# A minibinder against a YjgF-like protein

The target is a YjgF-like protein from Mycosphaerellaceae.

Target sequence: MSTSDSGVHIFNPKDNPSLAATYSQISVVPISETKRLISFAGQTGTSHGKADNEKLSFADQVRLALEKVDKNLAAVGASKKDIVMIRPYVVKLTGLSEENVKAKDDIFLQWWRSTEGDRLPPPDSLLGVDSLWSKETLFEIEVQCIADI

Starting binder sequence: SVRAFVRMLLQFLRLDRDNIANNRELLRDGKGITESERRSLRIQIRAVTRQARRIARGAAELARRYLTPAETRATLAQL

Every structure and every verdict below is computed; no affinity has been measured.

## The N12 loop, P30 and L19

How would you rate N19Q, made together with E35D and G58E, for affinity: positive, negative or null? In the starting design, the binder's N19 sits on helix 1, rests against the target's N12 and hydrogen-bonds to that residue's backbone. E35 and G58, both on helix 2, have no steady contact with the target.

Positive, most likely. The variant is predicted to bind better, and all three mutations carry forward into the working design. Q19 keeps the hydrogen bond to the backbone of N12 and now reaches F11 as well, while D35 and E58 still touch nothing steadily. The binder's F5 and L62 both lose contact with the target's M1. The longer glutamine, still polar, may help by covering more of the target, but the three mutations arrive together and none can be credited alone.

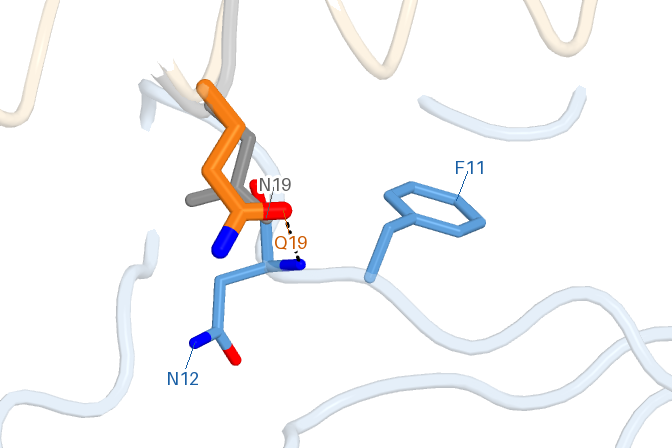
Close-up of N19Q beside the target's F11 and N12, with the old side chain in gray, the new one in orange and the target's residues in blue. Each close-up shows one of several predicted models, with close polar atoms joined by dashes; only those that persist from model to model count as bonds in the text.

What verdict would you give F5Y for binding the target? F5 lies near the start of helix 1, where its ring rests on the target's P30.

Neutral; predicted binding is flat, and F5 stays. Y5 makes only slight contact with D5 and P30 of the target. The two side chains are both aromatic and close in size, which probably explains why so little changes.

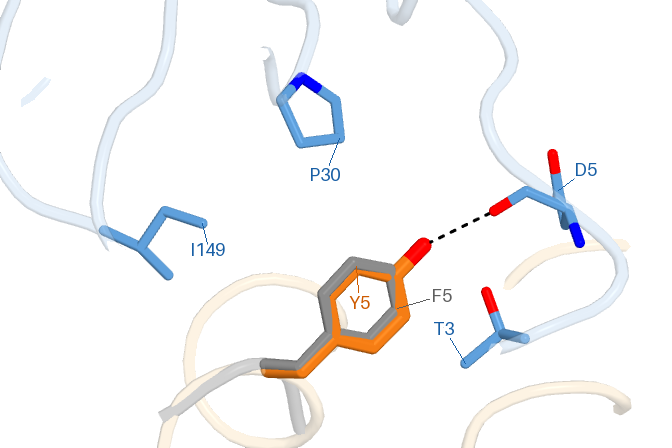
Close-up of F5Y, with the target's T3, D5, P30 and I149 drawn.

Is the variant carrying A4W, L9I and E37W predicted to strengthen or weaken binding? A4, on helix 1, has a marginal contact with the target's I149. L9, on the same helix, has no steady contact. E37, on helix 2, lies against L19 of the target.

Predicted to weaken it, and by a large margin, so the working design is unchanged. The model no longer places this binder on the target with any confidence, so there are no new contacts to interpret. Two of the mutations introduce bulky tryptophans, which may be hard to accommodate, but nothing here separates the three.

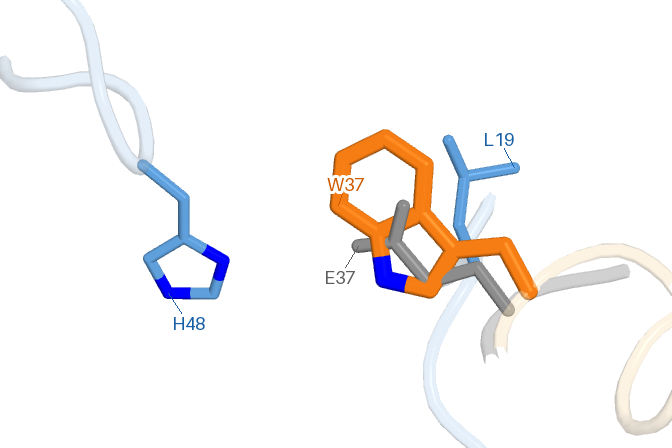
Close-up of E37W, with the target's L19 and H48 drawn.

## Around H9

Tighter, looser or the same: what does F12W do? F12 sits in the middle of helix 1, against the target's H9 and V28.

Tighter, according to the prediction, and F12W joins the working design. W12 keeps both of those neighbours and adds S6, V8 and P30. Elsewhere, the binder's L15 now touches H9, and E58 forms a hydrogen bond with S6. Because this mutation is made alone, the gain belongs to it. The likely reason is size: tryptophan offers a larger aromatic surface to a patch that includes two valines and a proline.

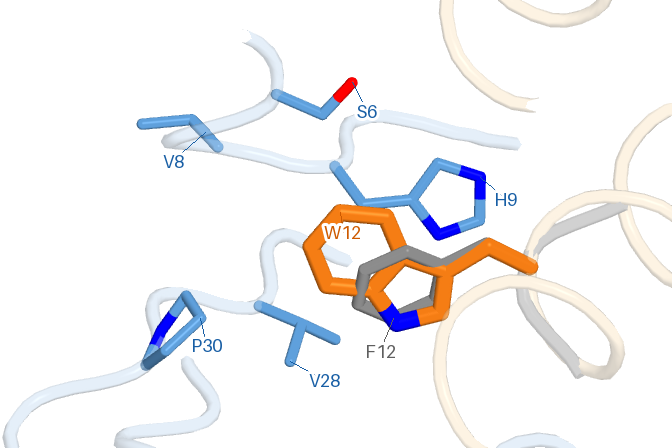
Close-up of F12W, with the target's S6, V8, H9, V28 and P30 drawn.

Could you help me understand the effect of T68S on how well the binder recognises the target? T68 is in a loop of the binder and has no steady contact with the target.

Recognition looks essentially the same in the prediction, and T68 is kept. S68 touches nothing steadily either. The hydrogen bond between the binder's E58 and the target's S6 disappears from the model, yet the verdict does not move. A small polar residue replacing another away from the interface would be expected to matter little.

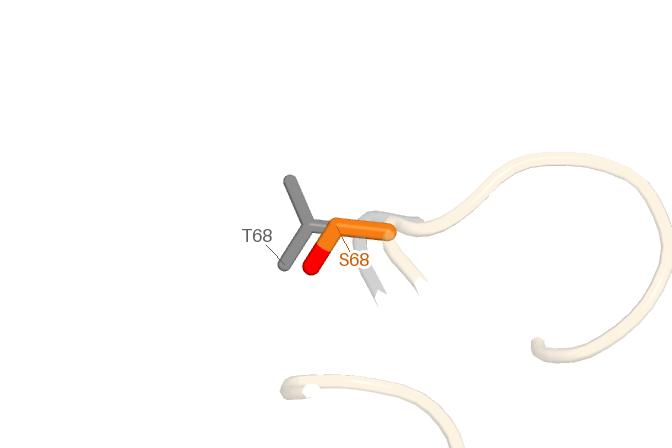
Close-up of T68S, where no target residue is close enough to be drawn.

What do W12H and S40Y, made together, do to the interaction with the target? W12 covers S6, V8, H9, V28 and P30. S40, on helix 2, hydrogen-bonds to the backbone of the target's L19, A20 and A21 and also lies against A21.

They are predicted to loosen it, and neither is kept. H12 gains a hydrogen bond to H9 and touches H9, F11 and V28, but it gives up S6, V8 and P30. Y40 rests on A20 and A21 without any of serine's backbone hydrogen bonds. The binder's D16 also loses its contacts with H9, including a hydrogen bond, while F5, Q11 and L15 pick up new neighbours in I149, V76 and A75. Histidine's smaller, more polar ring may be a poorer cover for this patch, though the pair cannot be untangled.

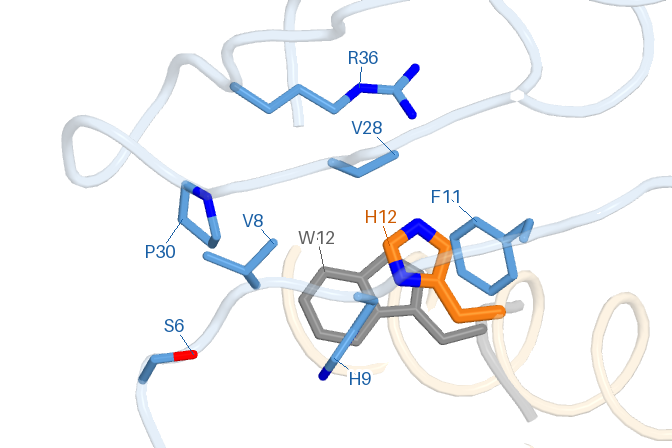
Close-up of W12H, with the target's S6, V8, H9, F11, V28, P30 and R36 drawn.

How would you rate Q51L with I55H for affinity: positive, negative or null? Q51, on helix 2, hydrogen-bonds to the target's H9 and to the backbone of I10. I55, one turn further along, only grazes S6 and H9.

Negative, most likely, and the working design stands. L51 has just a slight contact with I10, and both of glutamine's hydrogen bonds are gone. H55 now rests on H9. A leucine side chain cannot hydrogen-bond, so the loss at position 51 is a plausible cause, but I55H may contribute too.

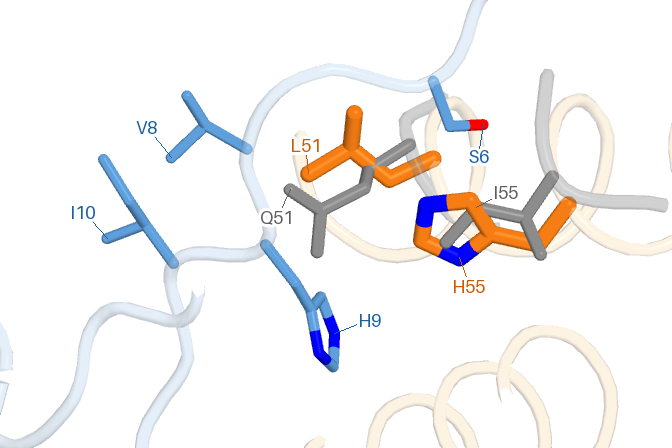
Close-up of Q51L and I55H, with the target's S6, V8, H9 and I10 drawn.

## The chain ends and the L19 to A21 loop

What verdict would you give S1T for binding the target? S1 is the binder's first residue, in a loop, and makes only a faint contact with the target's E33.

Neutral; predicted binding is flat, and S1 remains. T1 has the same faint contact with E33. In the model, F5 also meets T3, and E58 rests on S6. The two residues are both small and polar, so a flat result is unsurprising.

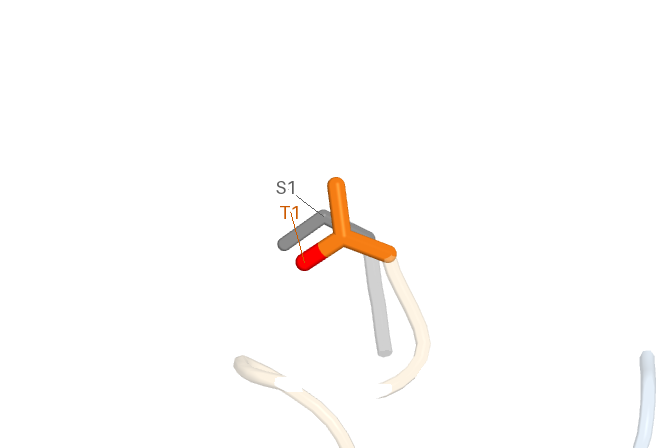
Close-up of S1T, where no target residue is close enough to be drawn.

Is the variant with E37N and E58R predicted to strengthen or weaken binding? Both positions are on helix 2: E37 lies against the target's L19, and E58 hydrogen-bonds to S6.

Neither; predicted binding stays about the same, and both glutamates are retained. N37 still touches L19 and adds a hydrogen bond to its backbone. R58 gives up S6 for a hydrogen bond to the backbone of S2. Nearby, S40 loses its hydrogen bonds to the backbone of L19 and A20, while Q44 gains one to A20 and N22 gains one to K14, again to the backbone. Polar contacts are exchanged for other polar contacts, which may be why the total hardly shifts.

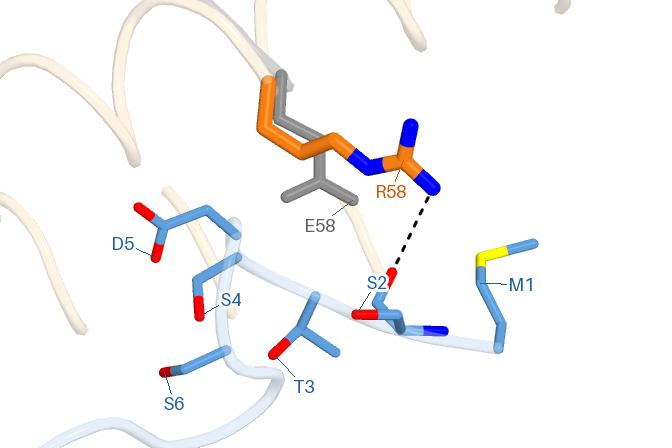
Close-up of E58R, with the target's M1, S2, T3, S4, D5 and S6 drawn.

Would L62Q give tighter, looser or the same binding? L62 sits towards the end of helix 2 and, in the working design, has no steady contact with the target.

The same, as far as the prediction shows, so L62 stays. Q62 brushes S2 at most. F5 loses its contact with P30, and E58 its hydrogen bond to S6, without changing the verdict. The position seems too peripheral for the switch from greasy to polar to count for much.

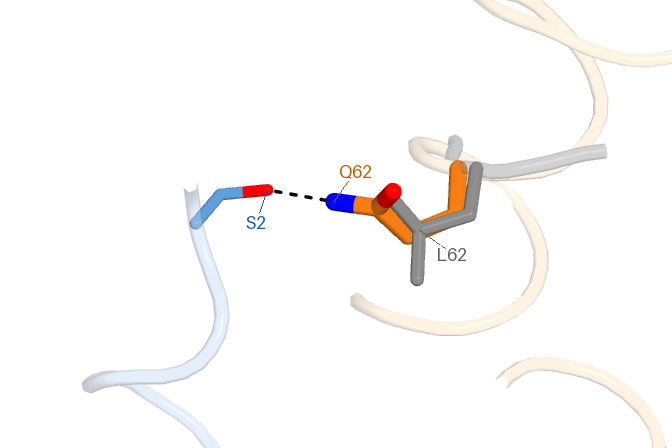
Close-up of L62Q, with the target's S2 drawn.

I wonder what S40K does to the binder's recognition of the target. S40 hydrogen-bonds to the backbone of L19, A20 and A21, and its small side chain rests on A21.

Recognition is predicted to suffer badly, and S40 is kept. K40 still lies against A21, but all three backbone hydrogen bonds vanish. One new hydrogen bond, from Q44 to the backbone of A20, does not make up for them. This mutation stands alone, so the drop is its own. A long, charged side chain is probably a poor substitute for a small polar one beside these alanines.

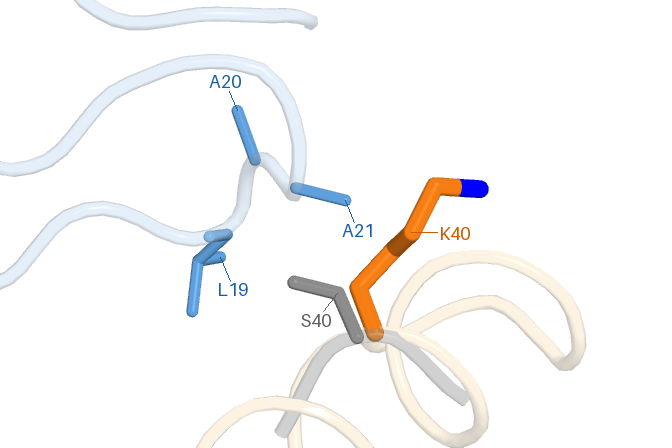
Close-up of S40K, with the target's L19, A20 and A21 drawn.

## From K14 to S6 and A75

Say N22I and I55G are made together: what happens to the interaction? N22, on helix 1, rests on the target's K14. I55, on helix 2, has marginal contact with S6 and H9.

It is predicted to loosen greatly, and both original residues stay. I22 keeps only a slight contact with K14, G55 has no steady contact at all, and L15 loses its hold on H9. Isoleucine is a less natural partner than asparagine for a charged lysine, and glycine tends to make helices less stable. Either could be responsible.

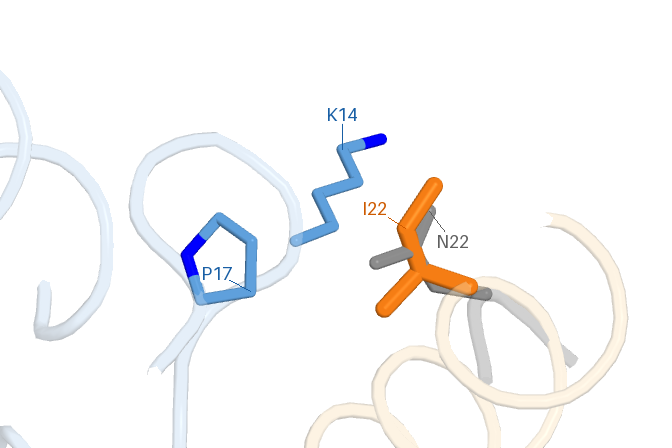
Close-up of N22I, with the target's K14 and P17 drawn.

How would you rate D18S, R54I and E58I, taken together, for affinity? D18, on helix 1, is at the edge of K14. On helix 2, R54 just reaches S6, and E58 hydrogen-bonds to that same residue.

Negative, most likely, so none of the three is adopted. S18 has the same slight contact with K14, I54 grazes S4, and I58 grazes D5. Two isoleucines replace charged residues beside a polar stretch of the target, which is a reasonable suspect. Losing the S6 hydrogen bond is unlikely to be the whole story, since T68S and L62Q lose it too with no predicted cost.

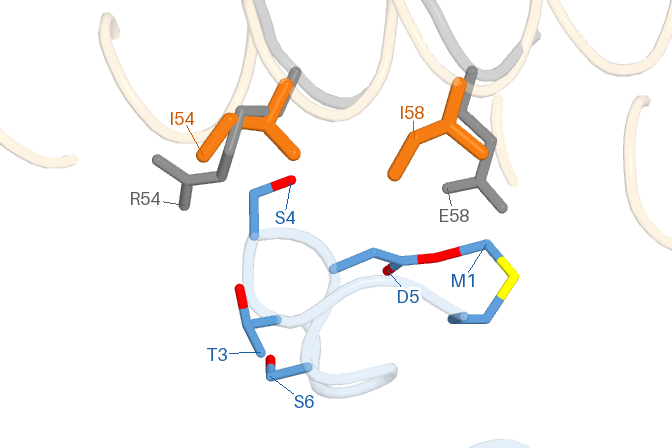
Close-up of E58I and R54I, with the target's M1, T3, S4, D5 and S6 drawn.

What verdict would you give L15Y for binding the target? L15, on helix 1, nestles against the target's H9 and F11.

Unfavourable; predicted binding goes down sharply, and L15 is retained. Y15 holds on to F11 and gains A75 and V76, with hydrogen bonds to the backbone of both. It loses H9, however, D16 also loses its packing there, and E58 lets go of S6. The new contacts look generous, so they do not explain the result by themselves. Tyrosine's extra bulk may disturb the fit around H9.

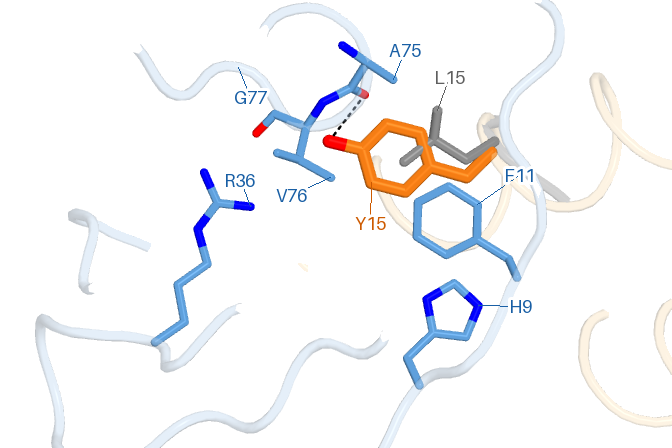
Close-up of L15Y, with the target's H9, F11, R36, A75, V76 and G77 drawn.

## The P30 and I149 end

Is the variant with A4Y, M8F and E37S predicted to strengthen or weaken binding? A4 has a marginal contact with I149. M8, one turn along helix 1, lies across P30 and I149, while E37 sits against L19 from helix 2.

Predicted to weaken it, by a large margin; all three original residues stay. F8 keeps I149 but exchanges P30 for R36. Y4 gains nothing beyond the old faint contact with I149, S37 has only a slight hold on L19, and E58 loses S6. Flexible methionine may suit the P30 surface better than a rigid ring, but the mutations cannot be told apart.

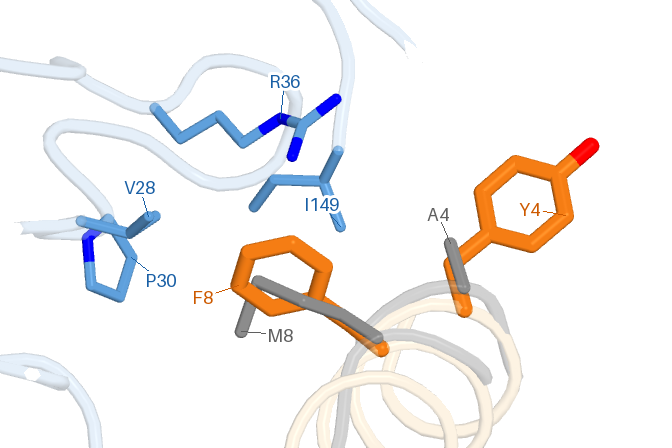
Close-up of M8F and A4Y, with the target's V28, P30, R36 and I149 drawn.

Do F5R and Q11T together give tighter, looser or the same binding? F5 rests on M1 and P30 of the target. Q11, further along helix 1, has a slight contact with A75.

Tighter, by prediction, and both mutations enter the working design. R5 forms a salt bridge with the target's D5, while T11 has no steady contact. W12 lets go of V28. S40 loses its hydrogen bonds to the backbone of L19 and A20 but now touches A20, where Q44 gains a backbone hydrogen bond, and I43 meets A21. Opposite charges attract, so R5 is the likelier source of the gain, though Q11T is not tested separately.

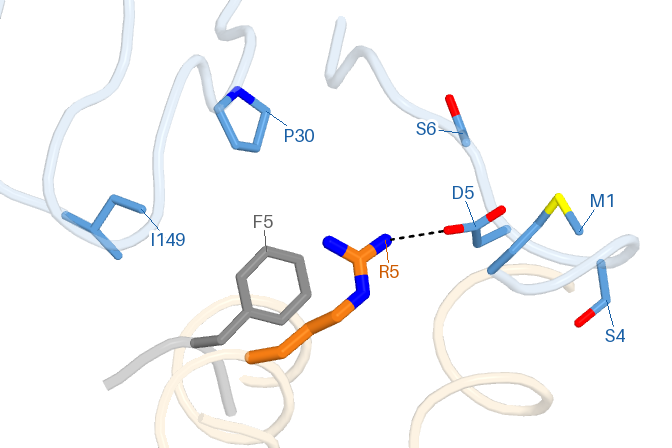
Close-up of F5R, with the target's M1, S4, D5, S6, P30 and I149 drawn.

The last working design is also the best overall, predicted to be far better than the start, and it carries F5R, Q11T, F12W, N19Q, E35D and G58E: SVRARVRMLLTWLRLDRDQIANNRELLRDGKGITDSERRSLRIQIRAVTRQARRIAREAAELARRYLTPAETRATLAQL

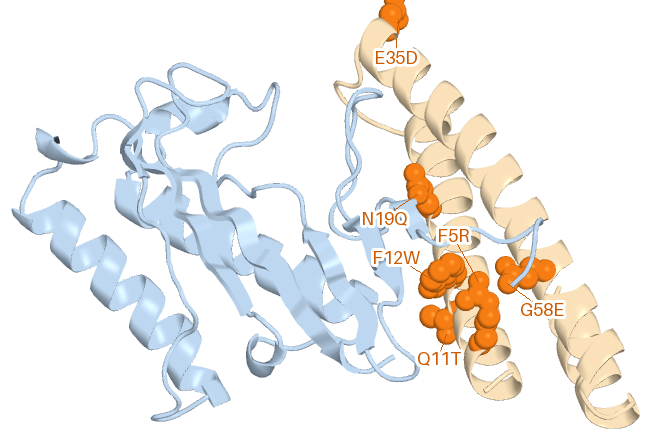
The whole final complex, with the target in pale blue, the binder in pale orange and the side chains that differ from the start as orange spheres.

## What this target wants from a binder

Which positions carry the interface? On helix 1, the predictions favor a broad aromatic at position 12, where tryptophan beats phenylalanine over V8, H9 and P30. They favor leucine at 15, since tyrosine alone is costly. Position 5 tolerates phenylalanine or tyrosine, but arginine, which can pair with the target's D5, appears in a better variant. Glutamine at 19, methionine at 8 and asparagine at 22 also look suitable, though their alternatives were tried only in combinations.

On helix 2, position 40 wants a small polar residue beside A20 and A21; lysine is clearly disfavored, and tyrosine appears in a weaker pair. Glutamine at 51 can hydrogen-bond to H9 and the backbone of I10, and the pair that replaces it with leucine fares worse. Position 37 seems to accept asparagine, while tryptophan and serine there occur only in poor combinations.

What should be avoided? Bulk at 15, a long charged side chain at 40 and, more tentatively, greasy replacements for polar residues facing H9, K14 or S6. Positions 1, 62 and 68 offer little leverage in the changes tried. One loose end remains: E58 sits near the target's D5, and like charges repel, so that spot may still have room for improvement.